# Mutating a minibinder against bacterial ribosomal protein uL5

The target is the bacterial large ribosomal subunit protein uL5: MSKLKTYYQETIVPKLKEQFGYTNIHQVPKVTKVVINRGLGEASQNAKALESSLSELAVITGQKPVVTRAKKAIAGFKIRQGMPVGAMVTLRSDKMYAFLERLINLSLPRIRDFRGISPKSFDGRGNYSLGVKEQLIFPEIEYDSIDQIRGFDISIITTANTDEEGRALLKEMGMPFRDK

Starting binder: DIFEKLFEAFKKGDKGKFAKLLHKEYPENFPAIDVNEDGIPAFPDQARPLLLTLWRYMRDYYEELEKQQ

Predicted starting complex, target first:
């Protein structure tokens, strides 16, 4: 069982209940899933870039990724119907908590000149997203095995109703928000 | 113009407004599972990579404009 999952249940839940005055423990926000993805834009025409992205996502997450495709063309963005637009993995339950532990404790500290993640990257529904510029911050990725430095986008989906609740949840889980 | 509206939402860091615009303009790519009290849609997982790709497109566009200062 993940140390972070236990910490959430035993420590974070009571703190958030007190901080926000919830009357029912089911009102306390929680992370429901983490979506890791890589957008491939024009690189979607490069089969090696897609293959590398699928391999790297599988290694980082321990779960087989899927290719995402546009359902309809989007004029102005050079996106055609059915075009591969990226690769993604959705993590839940124990794999989600294990990934979050590694992200917070091992990967984020490896970012060059790291000063914290933005406290403002919430979507208005309590969900958070952050961009990672280099896959090398993940210890599962070996320098000699990559074809090109590419980043990932990580979306943390929560049951929070507001960004303030979502931010408090993620801060208590150890996300290193910068002060401003 | 939808491009300009998306870019203005990007510059403000307003991901909620960005999502609203995408759902309104491109409902097939960005269908809402539900909509909260503020009108912000929740998208299925398979739409998130495209959403973030478009967000990153705006970031790259913004950085290019700054080079031209």
């Amino acid at each position: 069982m993940s140390k972070l999952k236990t910490y959430y249940q035993e420590t974070i839940v009571p703190k958030l209940k007190e901080q926000f005055g919830y009357t029912n423990i089911h009102q306390v926000p929680k992370v429901t899933k983490v979506v890791i993805n890589r957008g491939l834009g024009e690189a979607s025409q490069n089969a090696k870039a897609l293959e590398s992205s699928l391999s790297e996502l599988a290694v980082i997450t321990g779960q087989k990724p899927v290719v995402t495709r546009a359902k309809k063309a989007i004029a102005g963005f050079k996106i055609r119907q059915g075009m591969p637009v990226g690769a993604m993995v959705t993590l839940r339950s124990d794999k989600m908590y294990a990934f979050l532990e590694r992200l917070i404790n091992l990967s984020l500290p490896r970012i060059r000149d790291f000063r914290g993640i933005s406290p403002k990257s919430f979507d208005g529904r309590g969900n958070y997203s952050l961009g990672v510029k280099e896959q090398l911050i993940f210890p599962e990725i070996e320098y000699d095995s990559i074809d090109q430095i590419r980043g990932f986008d990580i979306s943390i989906i929560t049951t929070a109703n507001t960004d303030e609740e979502g931010r408090a949840l993620l801060k208590e889980m150890g996300m290193p928000f910068r002060d401003k | 113009d939808i491009f300009e509206k998306l870019f203005e939402a990007f510059k403000k860091g307003d991901k909620g407004k960005f999502a609203k615009l995408l759902h309104k303009e491109y409902p097939e790519n960005f269908p809402a599972i539900d909509v909260n009290e503020d009108g912000i849609p929740a998208f299925p997982d398979q739409a998130r990579p495209l959403l973030l790709t478009l967000w990153r497109y705006m970031r790259d566009y913004y950085e290019e404009l700054e080079k031209q200062q």

Every structure and effect here is computed rather than measured, with effects drawn from comparing modelled interfaces.

## L6V + D34E + L50I

How do three conservative mutations affect the starting binder, our first parent sequence?

Prediction: Together they are deleterious. In the parent, binder L6 and L50 rest against target F77 and V85, and binder D34 forms a salt bridge with target R125. The mutant cannot be placed reliably, so the cause is unclear.

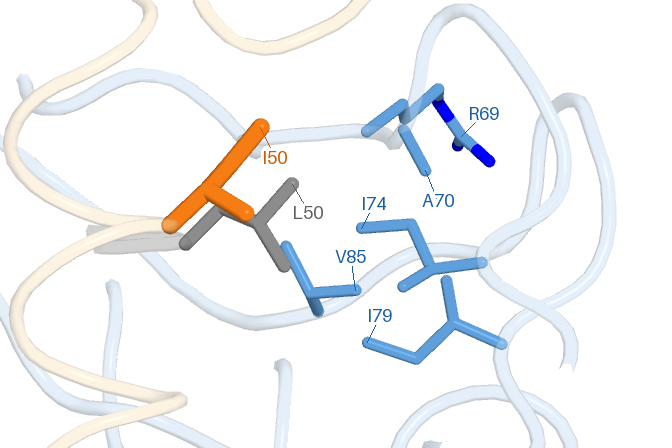
L50I near target A70, I74 and V85, with the old side chain gray, the new one orange and target residues blue. Each close-up shows one of several predicted models, with close polar atoms joined by dashes; the text goes by what most predictions agree on, which may be fewer bonds.

## E28Y

What happens when a loop glutamate becomes aromatic?

Prediction: E28Y is expected to destabilize the complex. Binder E28 lies against target K72, so a favorable pairing of charges may be lost, though the mutant's pose is too uncertain to tell.

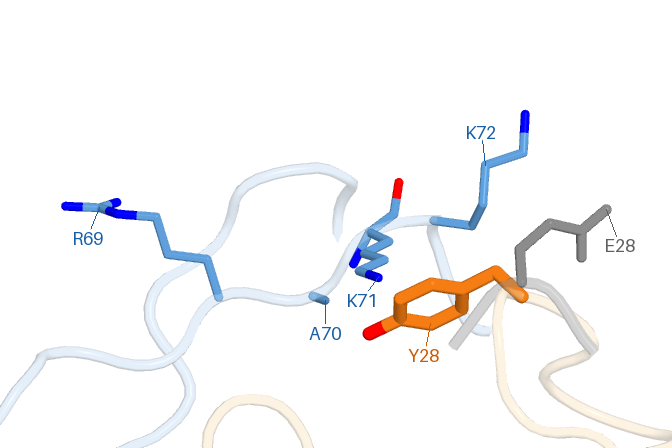
E28Y laid onto the parent's pose, near target K71 and K72.

## P41Y

What does tyrosine do in the binder's second strand?

Prediction: It is neutral, and the parent sequence stays. Both proline and tyrosine only graze target R125, which suggests a peripheral position. Nearby, binder I40 loses packing, while binder T53 gains a hydrogen bond to the backbone of target V85.

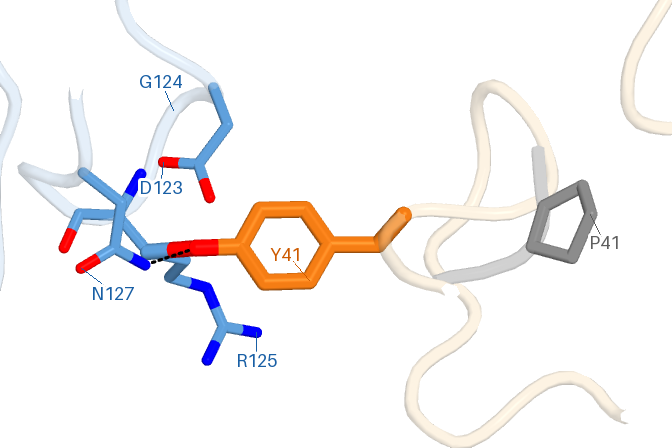
P41Y near target G124 and R125, with the old binder laid onto the new pose.

## Y26L + A42W

Suppose one aromatic ring is removed and another added elsewhere?

Prediction: The pair is strongly deleterious. Binder Y26 normally leans on target I74, while binder A42 just reaches target R125. Lost packing or crowding could be responsible, but no dependable pose emerges.

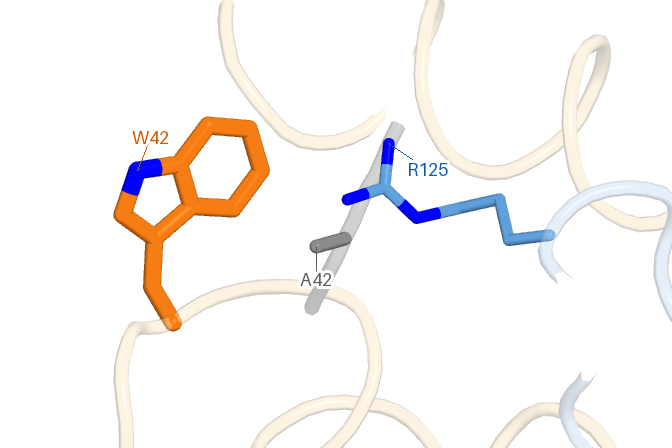
A42W laid onto the parent's pose, beside target R125.

## K15I

What follows from replacing a lysine in the second helix with isoleucine?

Prediction: K15I should stabilize the complex, and the mutant becomes the parent sequence. Binder K15 touches target S121, F122 and D123 and hydrogen-bonds to target S129. Isoleucine keeps only the packing on S121 and D123. The contacts do not explain the gain, though a nonpolar side chain may be easier to bury here than a charged one.

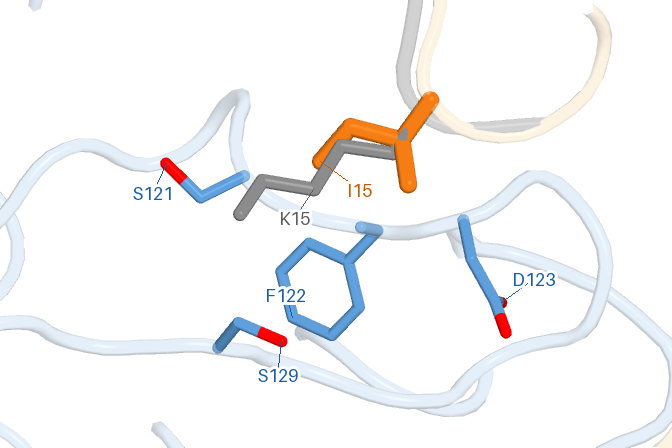
K15I beside target S121, F122, D123 and S129.

## Y26F + D34T + Q46E

How does the new parent respond to changes in three polar side chains?

Prediction: The effect is deleterious. Binder F26 still meets target I74, but T34 offers target R125 a hydrogen bond in place of a salt bridge, and E46 largely loses glutamine's contact with target M88. Either change could contribute.

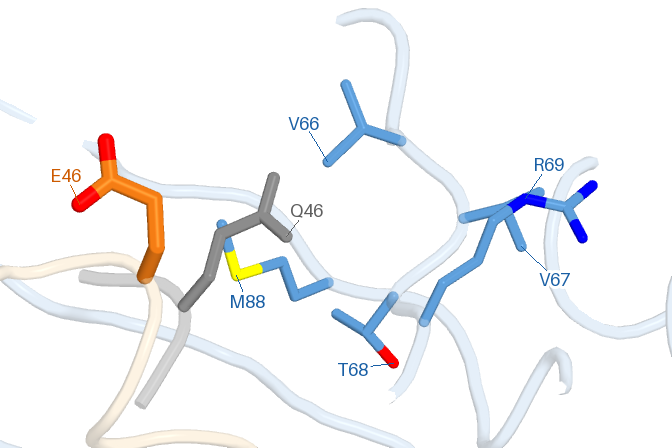
Q46E near target T68, R69 and M88.

## F3E

What if the first helix carries a charge at position 3?

Prediction: F3E destabilizes the modelled complex. Both side chains touch target F77, but a carboxylate is probably a poorer partner for that ring than another phenylalanine.

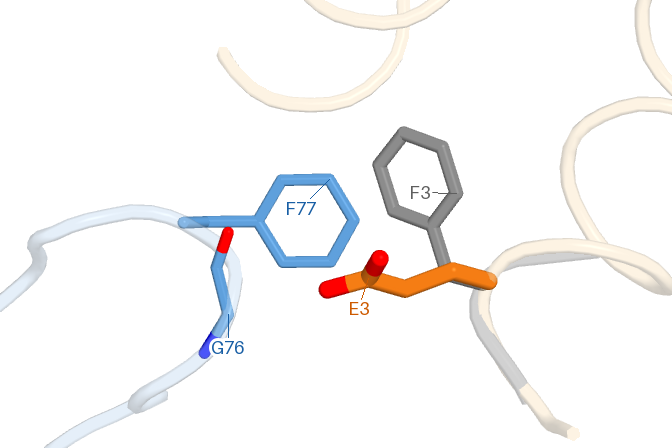
F3E beside target G76 and F77.

## N29D

How much does it matter whether binder position 29 is an amide or an acid?

Prediction: N29D is strongly deleterious. Aspartate retains the hydrogen bonds to the backbone of target K71 and K72, while its packing shifts from K72 and I74 to A70 and K71. That shift hardly explains so large an effect. Holding a charge against the backbone may be costly, even among lysines.

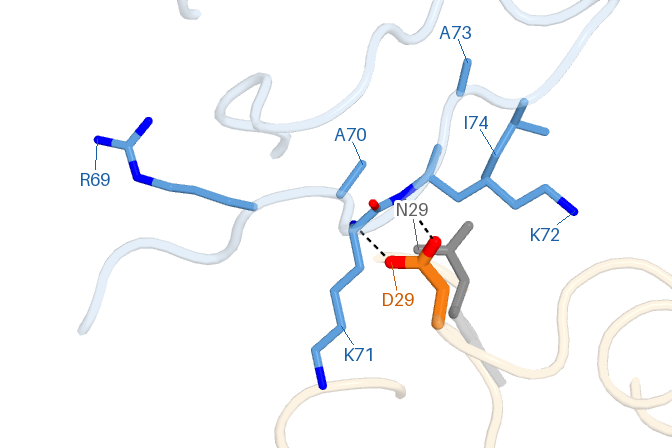
N29D along the target loop from A70 to I74.

## I40V + A42I + Q46E

What comes of changing two strand residues along with position 46?

Prediction: This mutant is expected to destabilize the complex. Binder I40 packs against target G124 and R125 and hydrogen-bonds to R125 through its backbone, whereas V40 makes no lasting contact. Binder I42 gains packing on R125, but E46 only brushes target M88, and binder I15 loses its contacts. The changes are too widespread to assign to one mutation.

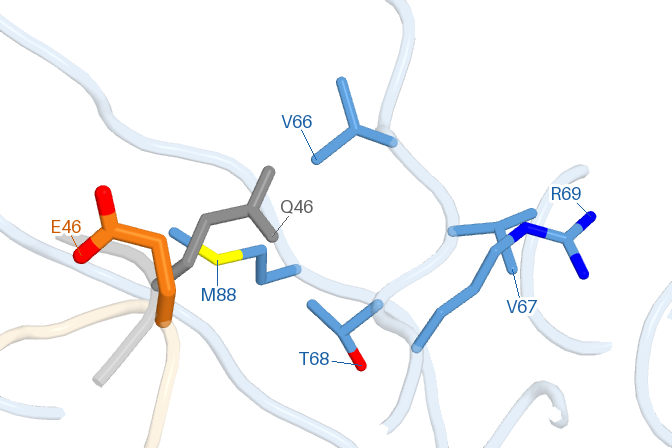
Q46E near target V66, T68 and M88.

## I40V

And what does I40V do alone?

Prediction: It is strongly deleterious, more so than with its companions. Binder V40 keeps the backbone hydrogen bond and packing with target R125 but no longer reaches G124. Isoleucine's extra carbon may matter for the fit, although this small contact change leaves the size of the effect unexplained.

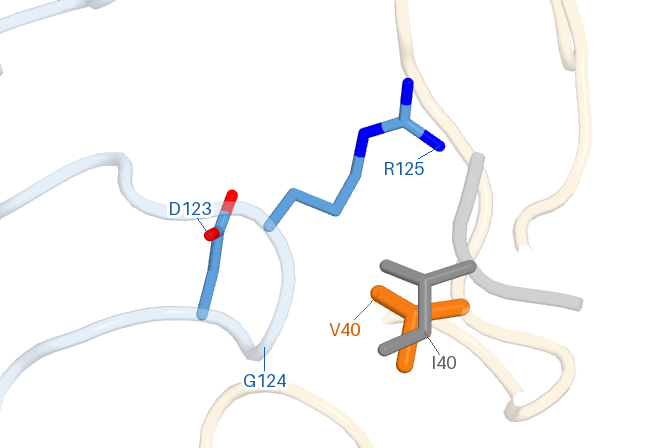
I40V beside target D123, G124 and R125.

## A19K

What about lysine at a position with no regular target contact?

Prediction: A19K greatly destabilizes the modelled complex, and the mutant has no trustworthy pose. Contacts offer no explanation. A long, charged side chain might disturb the binder's own packing.

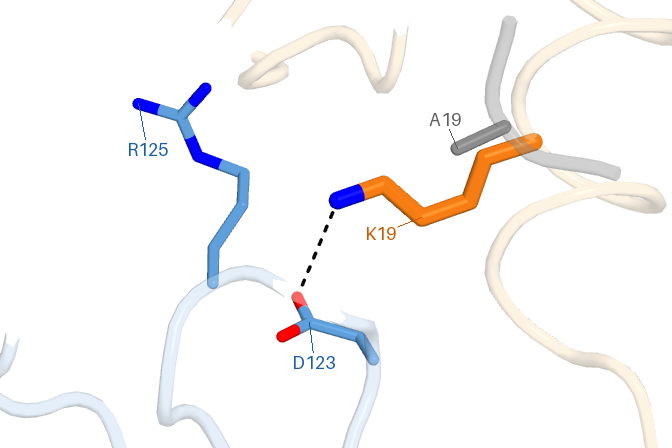
A19K laid onto the parent's pose, near target D123 and R125.

## I15V + R56F

How does a shorter residue at 15 combine with a ring at 56?

Prediction: The combination is deleterious. Binder V15 touches target S121 and D123 just as isoleucine does, while F56 replaces a salt bridge to target D153 with packing. Leaving that acid without a partner is a plausible cause, though neither mutation is tested alone.

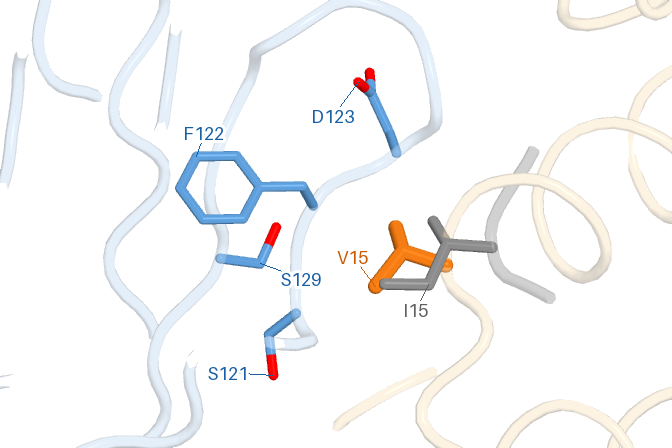
I15V beside target S121 and D123.

## F3M + A42E

What happens with methionine at 3 and an acid at 42?

Prediction: The pair should destabilize the complex. Binder M3 still touches target F77, and E42 gains a salt bridge with target R125, but binder R48 loses its bridge to target D123. That loss, or the missing ring at 3, may outweigh the new pairing.

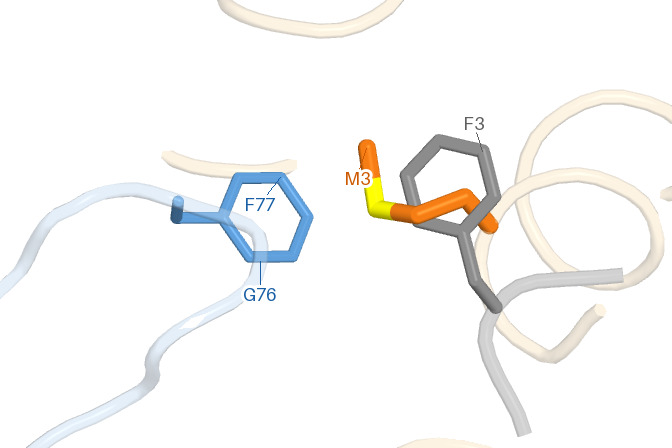
F3M beside target G76 and F77.

## Q46E + R48W

What if Q46E is paired with tryptophan in the third helix?

Prediction: This mutant is strongly beneficial and becomes the parent sequence. Binder R48 gives up its salt bridge to target D123 and hydrogen bonds to S129 and S155, while W48 spreads across target V35, N127, S155 and I157. Binder E46 moves from target M88 to a salt bridge with K71, and binder R56 loses its bridge to target D153. A broad ring plausibly suits this partly hydrophobic strand surface, but the mutations share the credit.

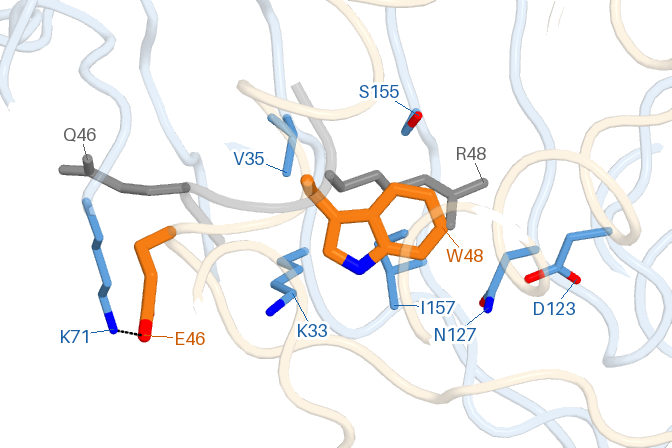
R48W and Q46E with target V35, K71, N127, S155 and I157.

## A42D + M58F

How does this parent take an acid at 42 and a ring at 58?

Prediction: Together they are highly deleterious. In the parent, binder A42 skims target R125 and binder M58 rests on target F77. Both replacements sound complementary to those neighbors, yet the mutant cannot be placed with confidence, leaving the reason open.

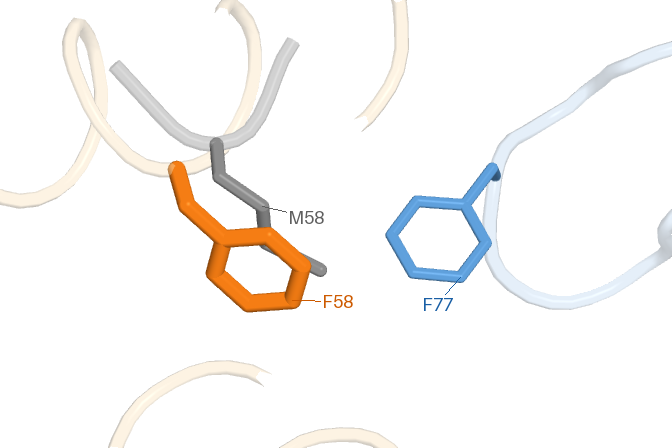
M58F beside target F77.

## Y26F + P49G + L54F

What do two phenylalanines and a glycine do together?

Prediction: They stabilize the modelled complex, and all are carried into the parent sequence. Binder F54 reaches target I74, F77 and I79, where leucine meets only F77. Binder G49 sheds proline's packing on target V35, N37 and M88 but keeps the backbone hydrogen bond to N37, and binder F26 stays on I74. Fuller coverage of the hydrophobic loop may explain the gain, though no mutation is isolated.

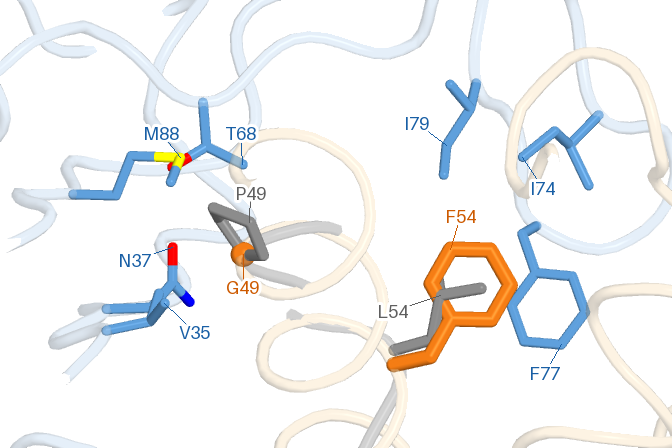
P49G and L54F with target N37, I74, F77, I79 and M88.

## D38I + P44V

What happens when two binder loop residues become branched and hydrophobic?

Prediction: The result is strongly deleterious. Binder D38 and P44 scarcely touch target G124 and K33, and their replacements make no lasting contact. Binder I40 loses its packing on G124, and binder F43 its backbone hydrogen bond to K33. The original residues may shape the loops that position these neighbors.

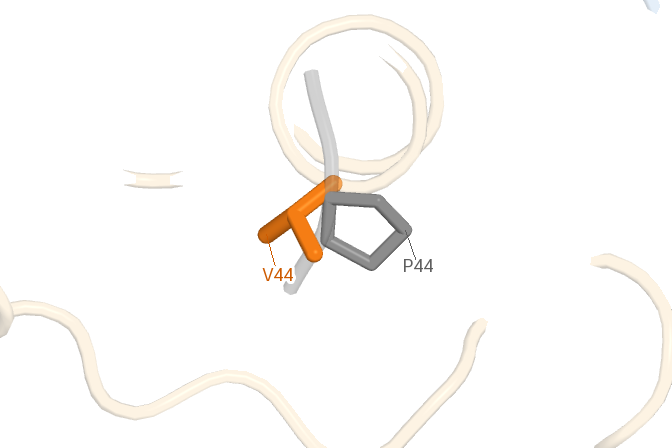
P44V, with the old binder laid onto the new pose and no target residue close enough to draw.

## L50F

What does a ring do at binder position 50?

Prediction: L50F is neutral, so the parent sequence stays. Phenylalanine extends leucine's contact with target A70 to I79 and V85. However, binder N29 loses packing and binder F43 loses its hydrogen bond, which may cancel the gain.

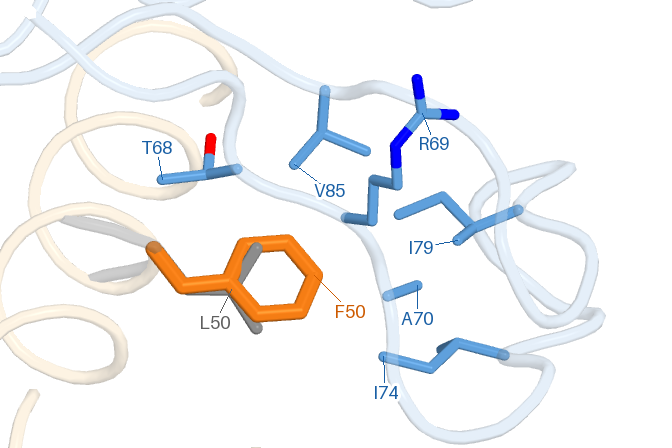
L50F near target A70, I79 and V85.

## What uL5 wants from a binder

The best design carries K15I + Y26F + Q46E + R48W + P49G + L54F. It has a confidently modelled interface and is predicted to stabilize the complex greatly relative to the start.

Final binder: DIFEKLFEAFKKGDIGKFAKLLHKEFPENFPAIDVNEDGIPAFPDEAWGLLLTFWRYMRDYYEELEKQQ

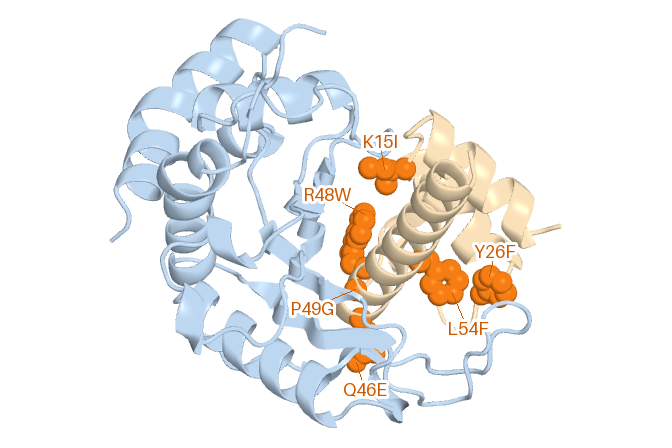
The final complex, with the target pale blue, the binder pale orange and the mutated side chains as orange spheres.

The predictions favor hydrophobic coverage of target I74, F77 and I79, supplied by binder F3, L6, F26, F54, Y57 and M58. They also favor W48 across target V35 and I157, with G49 hydrogen-bonded to target N37, although F26, W48, G49 and F54 are only tested in combinations. Along the target loop from S121 to R125, single mutations favor isoleucine over lysine at binder position 15 and over valine at 40.

Polar contacts complete the modelled interface. The neutral amide of binder N29 bonds to the backbone of target K71 and K72, beside binder E28. Binder D34 pairs with target R125, binder D45 with target K33 and R92, and binder R59 with target D153. The salt bridge from binder E46 is absent from the final contacts, so its role is uncertain.

The predictions argue against an acid at binder position 3 or 29, tyrosine at 28, lysine at 19, and replacing D38 and P44 together with hydrophobic residues. Every mutant that changes A42 is predicted to be deleterious, though each carries other mutations, while extra bulk at 41 or 50 brings no predicted benefit.